# Fitting a minibinder to 3-dehydroquinate dehydratase

How does a small protein hold a surface where hydrocarbon side chains lie among acids and bases, and every polar group it covers must give up water? This site on 3-dehydroquinate dehydratase from Alphaproteobacteria poses that problem for a 92-residue minibinder. All structures and binding outcomes here are computed, not measured.

Target sequence: MTDRERRTQPMHLAYVTTTARGATDRLLSEVATRLDAKGVRLAGVVQTNTECADNARCDMDLRVMPGPEVIRISQTLGTGSRGCRLDPGELERAVGLVSAALAEDPELLIVNKFGKHEADGRGFRPLIAEALARDIPVLLGVNGLNEERFLAFTEGAAVKLSPEPDALVDWVEKVRASRIQAA

Starting binder: MTLEEAAARIVRVARERGYEVRAIARKREPPRNVLSPHIVLRRGYIVLKLEIENVDGDPDGPVRLREFFLLPDPERKREARAFVRRVREALR

This is the structural model for those sequences.
Amino acid sequence: MTDRERRTQPMHLAYVTTTARGATDRLLSEVATRLDAKGVRLAGVVQTNTECADNARCDMDLRVMPGPEVIRISQTLGTGSRGCRLDPGELERAVGLVSAALAEDPELLIVNKFGKHEADGRGFRPLIAEALARDIPVLLGVNGLNEERFLAFTEGAAVKLSPEPDALVDWVEKVRASRIQAA
Amino acid sequence: MTLEEAAARIVRVARERGYEVRAIARKREPPRNVLSPHIVLRRGYIVLKLEIENVDGDPDGPVRLREFFLLPDPERKREARAFVRRVREALR
Repeated sequence: MTDRERRTQPMHLAYVTTTARGATDRLLSEVATRLDAKGVRLAGVVQTNTECADNARCDMDLRVMPGPEVIRISQTLGTGSRGCRLDPGELERAVGLVSAALAEDPELLIVNKFGKHEADGRGFRPLIAEALARDIPVLLGVNGLNEERFLAFTEGAAVKLSPEPDALVDWVEKVRASRIQAA
Repeated sequence: MTLEEAAARIVRVARERGYEVRAIARKREPPRNVLSPHIVLRRGYIVLKLEIENVDGDPDGPVRLREFFLLPDPERKREARAFVRRVREALR
């Protein structure tokens, strides 16, 4: 009781990890689609991966929410290289669009991956921090290799969810109801 | 000082130091349920929230400041603390 009375306000921060390549991306894309259909005002990014017609390379695209913007974050190195390299300029452009979307006071921020940039304090990390400071719930994908660093940075405030669409949607609906009661 | 005067001073000091004001919300904080300004500030990778309230509910009395640093690294946390010290000086 005493520690709870002296601590910062509760944070609504949840994350999911998966083991199969691309599974988190597909899960979050499905969840975002379902939440949008339910009228939840979303901000953030989900990732889609598309194989190129001429090889097994994967094109990586971020769908920026709200709105129709899609940003290719993968790049080709030009001569014979695989096309899986991240384009840091396009990633920062996506961060800028999501920063603008946060100004519209969304009900949920979704970030497809807490990765190397975020672990180093860059990329989407400042937007995650801003959303939480404004009591906007955050739902993240976390790569298993970064899970320990992520948990250390959140100081135990994050809730790990079962990697199933219903679990994620149920969590979002629960925190939305909680915020309406607290308002 | 009133909470509106305190918030205005916080905003002024923040802007002088390169911070952007991302949000100002007024929330009822238990146990008193008095409207308390919550000011969210950002400078680059530093994000912090400052919450202000009057001591003992005195609307023109002393102001108490609480700071909240979310997901900080140690270097940015030190920079944010230095900024908060200057804010506390401005609220005296």

Each step mutates the working design, the best binder so far, and is compared with it.

## The sheet and its edges

Step 1. Assuming the binder acquires R22E, H38R, V40R and L70A, the complex is predicted to be far less stable. Originally, binder Arg22 bonds to target Ser99 and Glu130, Val40 rests on target Ala133 and Arg134, and Leu70 covers target Ala129 and Leu132. The binder's His38 has no lasting partner. The variant cannot be placed reliably, and no single mutation can be blamed.

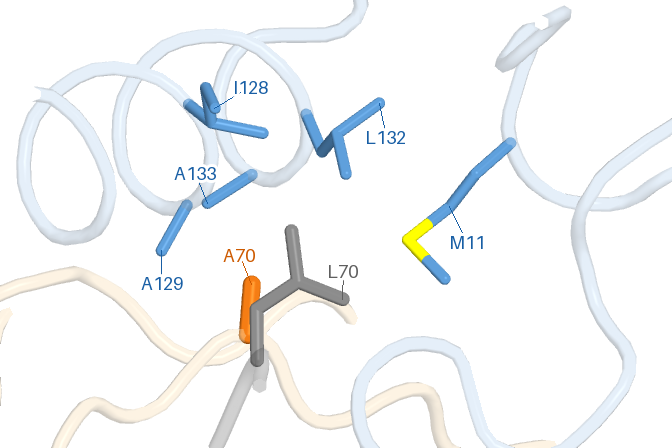
L70A near target Ala129 and Leu132, with the old side chain gray, the new one orange and target residues blue. Only one of the repeated predictions is pictured each time, with dashes for its possible hydrogen bonds; some don't hold up in repeat predictions, and the text doesn't count them.

Step 2. The D73N/R76A variant is expected to keep about the same affinity, so the working design stays. Binder loop position 73 holds no contact either way, and helix residue Arg76 only grazes target Asp120. The pose shifts, but there seems little to lose here.

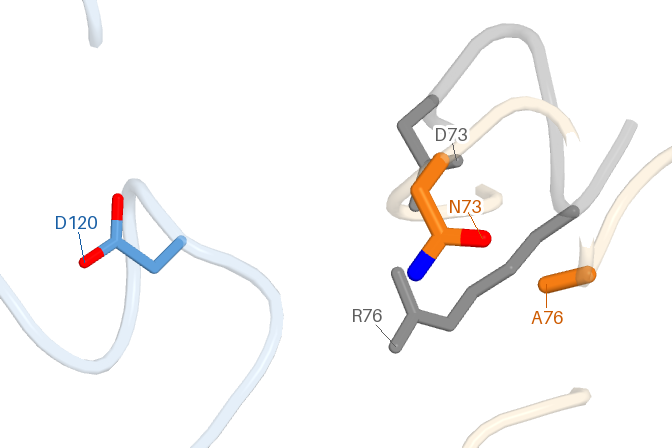
R76A and D73N beside target Asp120.

Step 3. The Y45S/R66F variant is predicted to bind more tightly and becomes the working design. In a binder loop, serine gives up tyrosine's packing on target Arg122 and Pro126. On strand 4, Phe66 lies against target Arg7, which the like-charged arginine hardly reached. The binder also shifts, letting its Glu51 and Glu53 form salt bridges with Arg7. Either mutation could be responsible.

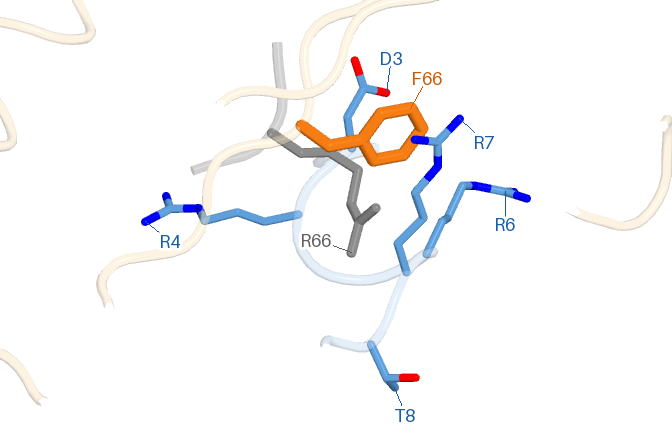
R66F near target Arg6 and Arg7.

Step 4. With L65R and F66K, the modelled complex is less stable. Strand 4 loses Leu65's backbone hydrogen bond to target Asp3 and Phe66's packing on target Arg7. The pose moves and the Arg7 salt bridges disappear, perhaps because added positive charge suits this arginine-rich stretch poorly.

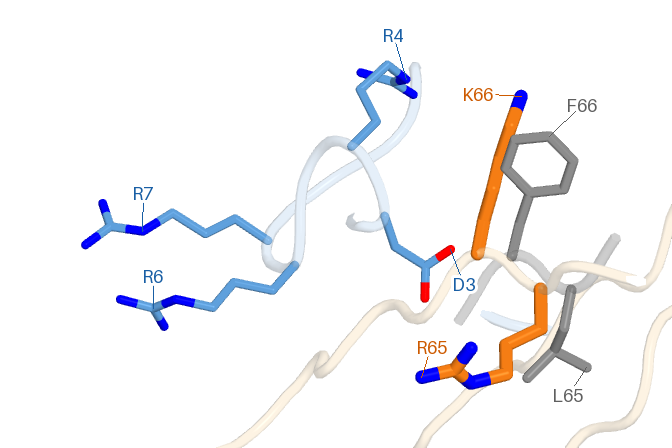
F66K and L65R near target Asp3 and Arg7.

Step 5. The E29Y/L70Y variant gains a great deal of predicted affinity, and both mutations carry forward. On strand 4, Leu70 touches target Ala129 and Ala133. Tyrosine keeps both, extends to target Met11 and Leu132, and hydrogen-bonds to target Gln9. A broad ring with a polar tip plausibly suits this nonpolar patch and its rim. Binder position 29 meanwhile trades target Arg7 for Arg6 and may also contribute.

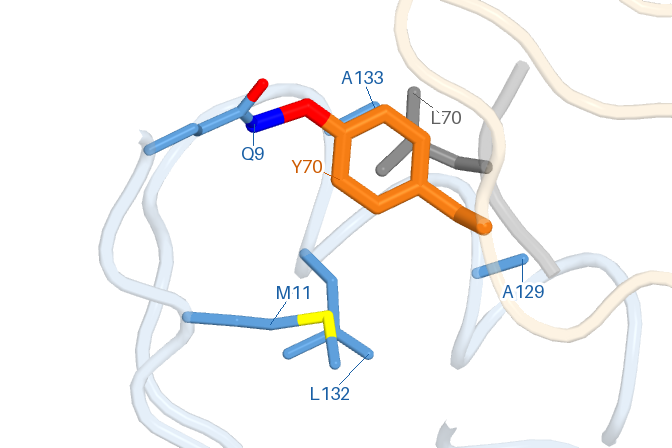
L70Y among target Gln9, Met11, Ala129, Leu132 and Ala133.

## The target helix and neighboring loops

Step 6. The P31Y/D73W variant is predicted to bind less tightly. Both binder loop positions go from glancing to definite contact: Tyr31 hydrogen-bonds to target Arg7, and Trp73 covers target Ala119, Asp120, Gly121 and Phe153. However, binder Lys77 loses its salt bridge to target Glu155. Added contact need not repay what it displaces.

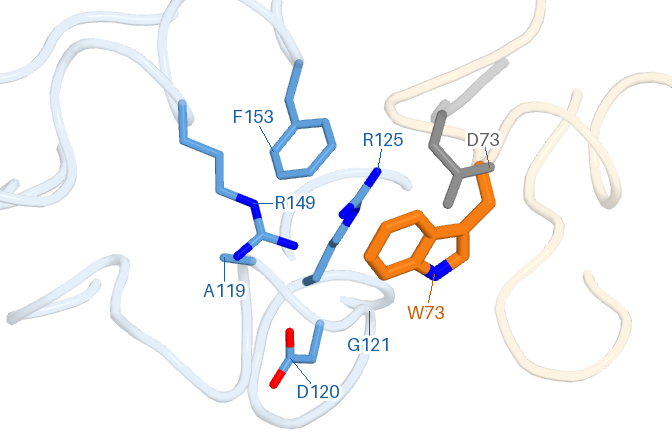
D73W beside target Ala119, Asp120, Gly121 and Phe153.

Step 7. If the binder takes on Y70A and D73E, the computed complex is far less stable. Binder Ala70 retains only target Ala129 from tyrosine's broad footprint, while Glu73 still just skims the surface. Losing the ring is the likelier cause.

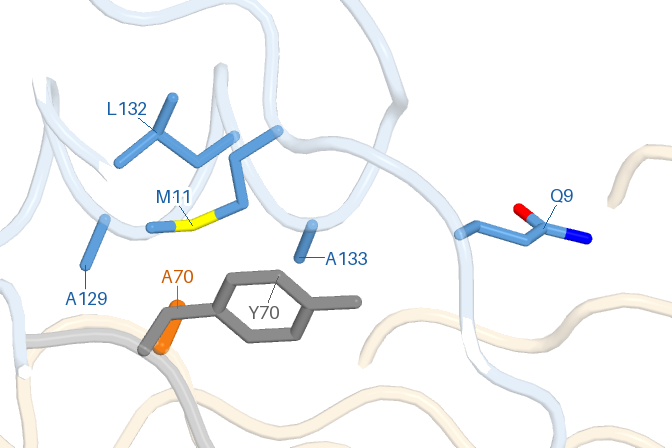
Y70A opposite target Met11, Ala129 and Leu132.

Step 8. The R22E/K49R variant is expected to lose much of its affinity. On strand 1, Arg22's salt bridge with target Glu130 becomes a meeting of two negative charges, and the pose shifts. On strand 3, Arg49 keeps lysine's bridge to target Asp135 and adds a hydrogen bond to the backbone of target Ala133. Suspicion therefore falls on the charge reversal.

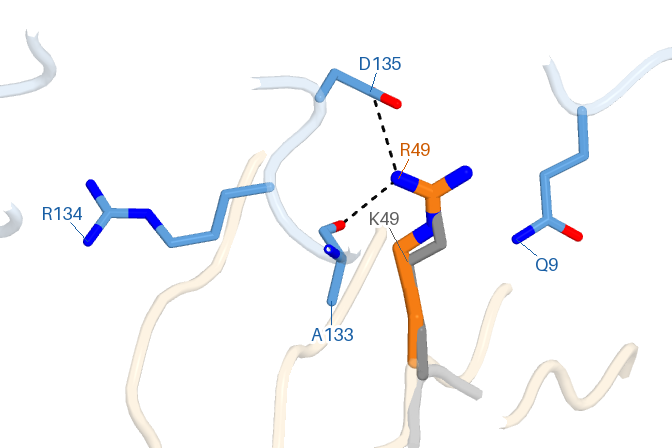
K49R beside target Ala133 and Asp135.

Step 9. Together, R22H, E51Y, E53I and P72I are predicted to loosen binding. Binder His22 hydrogen-bonds to target Glu130, probably a poor substitute for the salt bridge. Binder Tyr51 gains packing on target Gln9, but Tyr70 loses its hydrogen bond there as the pose changes. The binder's Ile53 and Ile72 offer little or no contact.

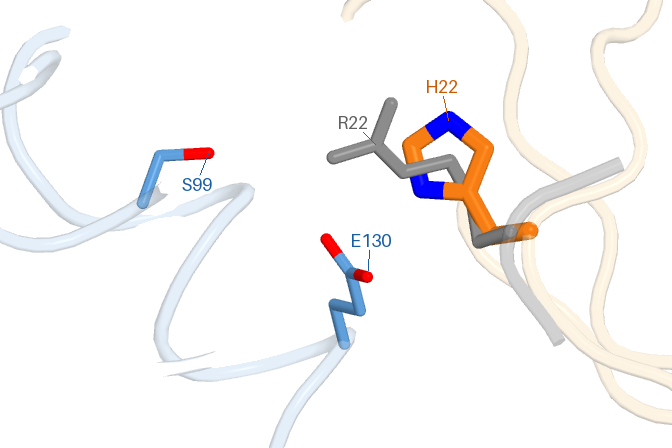
R22H near target Ser99 and Glu130.

Step 10. Given R42D, S45E, R64V and L71K, the modelled complex is far less stable, with no dependable pose. Beforehand, binder Arg42 meets target Pro126, Ser45 meets target Gly121, and Arg64 is free. The binder's loop residue Leu71 nestles among target Ile128, Ala129, Leu132, Phe153 and Thr154. Burying lysine's charge there is probably costly, although the new acids may also hurt.

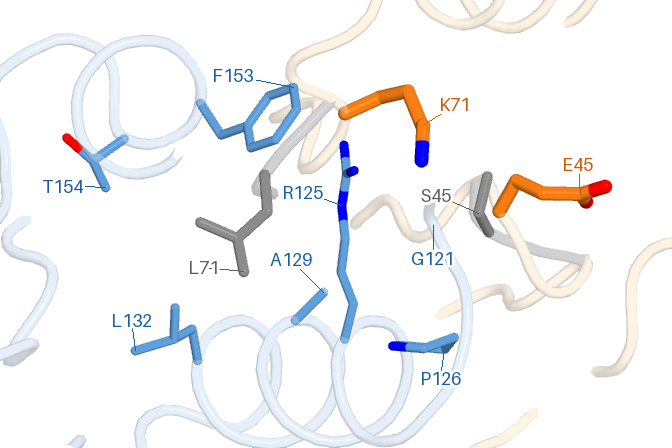
L71K and S45E, laid onto the working design's pose, near target Gly121, Leu132 and Phe153.

Step 11. The V40R/P72S variant suffers a large loss of predicted affinity and finds no convincing placement. Val40, on strand 2, sits against target Ala133, whereas binder Pro72 only brushes the target. A long, charged arginine may not fit where valine does.

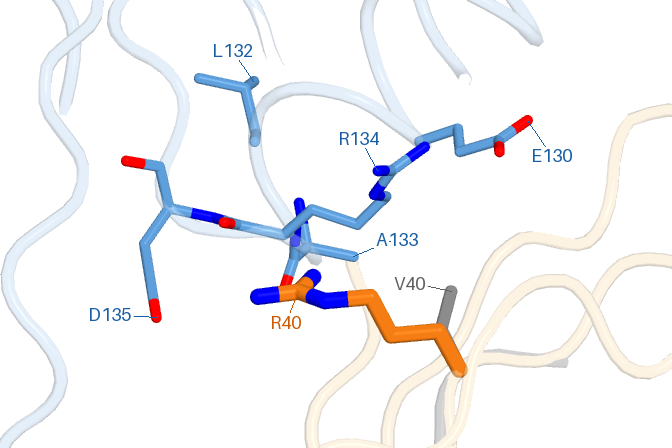
V40R, superimposed on the working design's pose, near target Ala133 and Arg134.

Step 12. The P31D/D73W variant is expected to bind less tightly. Binder Asp31 finds no partner, Trp73 again spreads over the target around Gly121, and binder Tyr70 loses hold of target Gln9. Both variants containing Trp73 fare worse, which implicates tryptophan without isolating it.

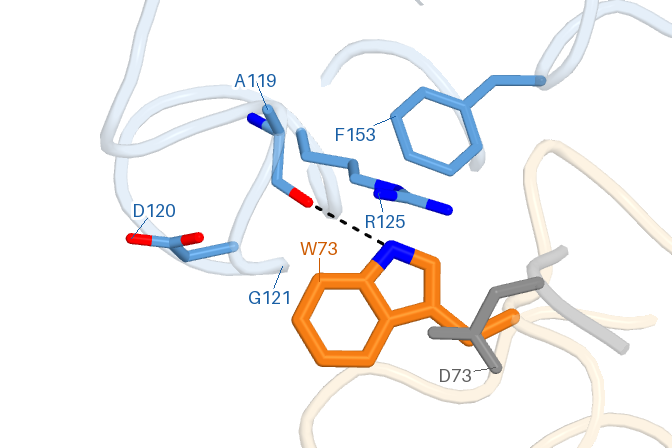
D73W near target Asp120, Gly121, Arg125 and Phe153.

Step 13. Assuming the binder acquires V40S and E53W, the predicted complex is far less stable, and its arrangement is uncertain. Glu53, on strand 3, has no steady contact to lose, but serine removes the nonpolar bulk that binder Val40 sets against target Ala133. Together with step 11, this suggests that position 40 needs a compact hydrophobic side chain.

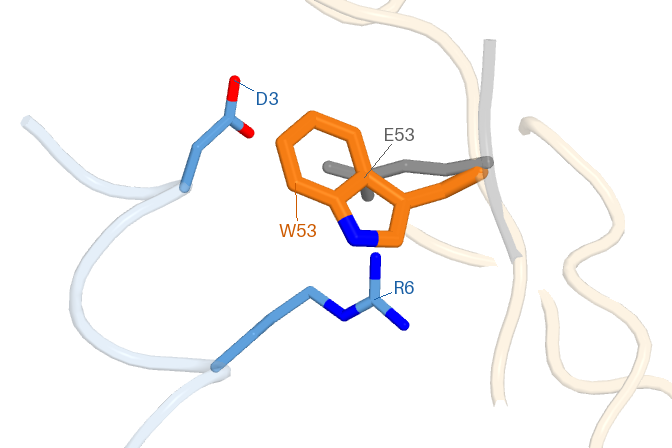
E53W, laid onto the working design's pose, near target Asp3 and Arg6.

## The target's N-terminal stretch and the helix flanks

Step 14. The P31R/K49R/P72L/R76E variant gains predicted affinity and becomes the working design. Binder Arg31 forms a salt bridge with target Glu5, and Glu76, on helix 2, forms another with target Arg125. Binder Arg49 again reaches the backbone of target Ala133 while holding Asp135. The binder's Leu72 makes little contact, and its Tyr70 lets go of target Gln9. Better charge pairing is a reasonable explanation, though the credit cannot be divided.

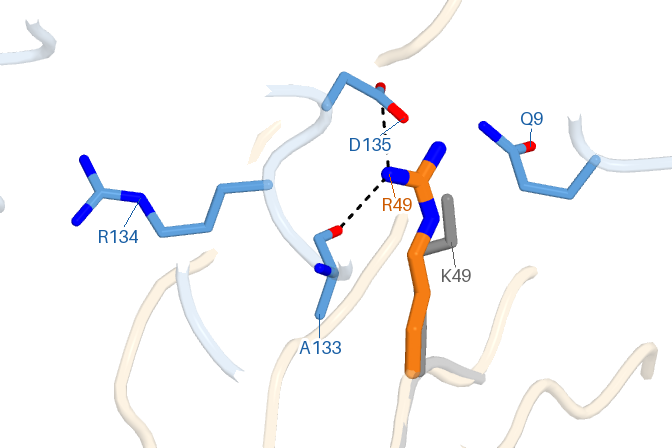
K49R with target Ala133, Arg134 and Asp135.

Step 15. The A25D/S45I/F66R/R88K variant is predicted to bind about as tightly as the working design, which stays. Binder positions 25 and 88 lack steady contacts, and Ile45 meets target Gly121 as serine does. Binder Arg66 gives up the ring's packing on target Glu5 and Arg6, so that packing appears dispensable here.

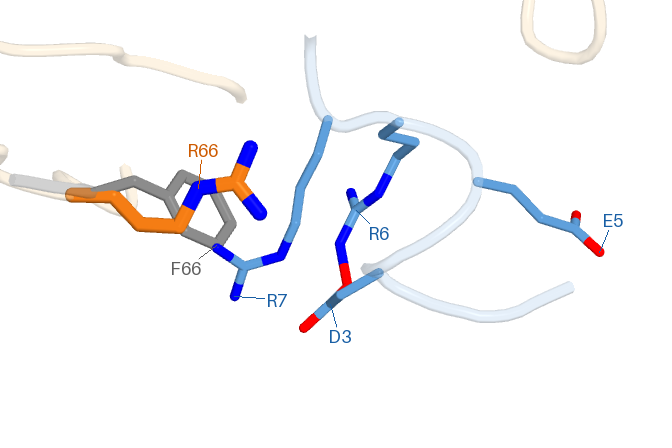
F66R near target Glu5 and Arg6.

Step 16. With V47N and L71W, the computed complex is far less stable. Asn47, on strand 3, still touches target Ala129, but sets a polar amide against a methyl group. Binder Trp71 reaches target Leu13 and Phe114, while the binder's Arg42, Ser45 and Tyr70 each lose a contact. The large ring may wedge the surfaces apart, the amide may be costly to bury, or both.

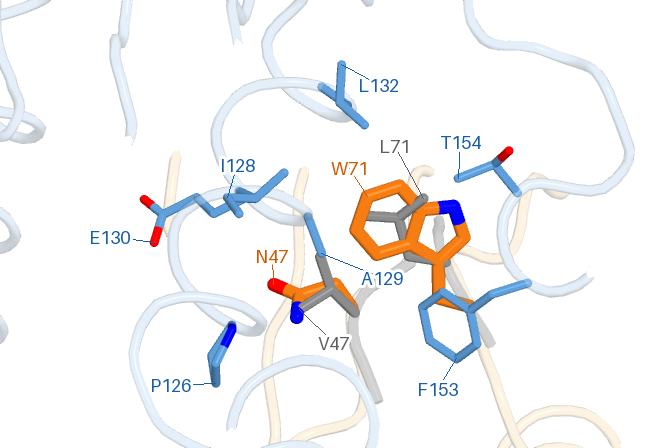
L71W and V47N near target Ile128, Ala129, Leu132 and Phe153.

Step 17. The R32P/F66R variant keeps roughly the same predicted affinity and is not adopted. Binder loop residue Arg32 has only a faint contact with target Glu5 to lose. Arg66 again skims the target, while binder Tyr29 settles against target Gln9, possibly compensating.

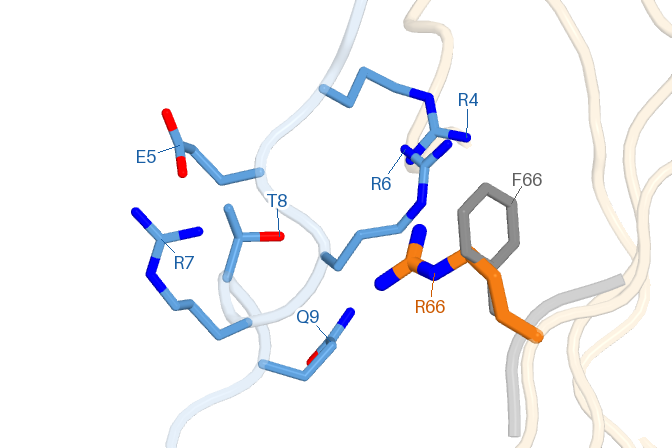
F66R beside target Arg6, Thr8 and Gln9.

Step 18. The Y29R/R88M variant is expected to bind about as tightly, leaving the working design unchanged. Tyr29, on strand 1, only grazes target Gln9. Its replacement approaches the like-charged target Arg6 without evident net cost, perhaps because water screens the charges. Binder Met88 scarcely reaches target Met1.

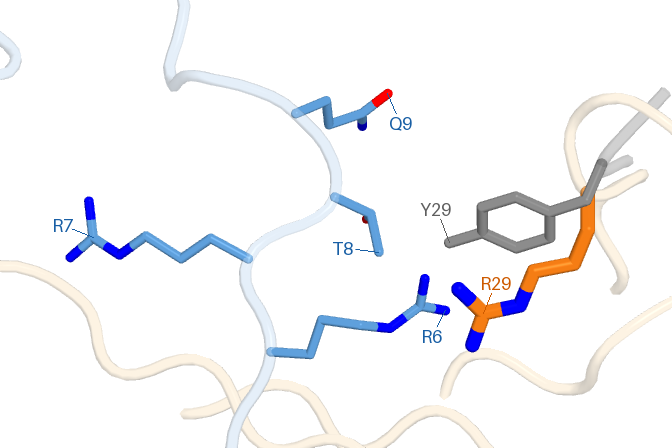
Y29R near target Arg6 and Gln9.

## The whole interface

The best design comes from step 14 and is predicted to bind far better than the start. It carries E29Y, P31R, Y45S, K49R, R66F, L70Y, P72L and R76E.

Final binder: MTLEEAAARIVRVARERGYEVRAIARKRYPRRNVLSPHIVLRRGSIVLRLEIENVDGDPDGPVRLFEFFYLLDPEEKREARAFVRRVREALR

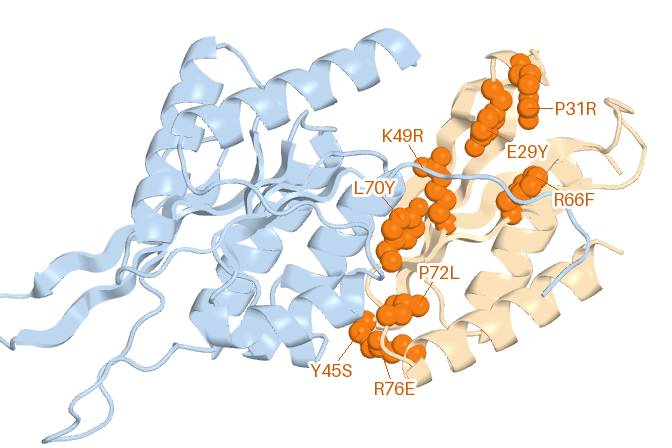
The final complex, with the target pale blue, the binder pale orange and side chains that differ from the start as orange spheres.

The predictions favor a closely fitted nonpolar center against target Ala129, Leu132, Ala133 and Phe153. The binder supplies it with compact valines at 40 and 47, a broad tyrosine at 70 and leucine at 71. Around this center they favor complementary charges: binder Arg22, Arg49, Arg31, Glu76 and Lys77 pair with target Glu130, Asp135, Glu5, Arg125 and Glu155, respectively. Binder positions 29, 32, 45, 66 and 88 appear more forgiving in the final design.

Because mutations come in groups, individual preferences remain inferences. The predictions argue against replacing the binder's Arg22 with an acid or histidine, putting polar or charged side chains at 40, 47 or 71, shrinking 70 to alanine, and placing tryptophan at 71 or 73.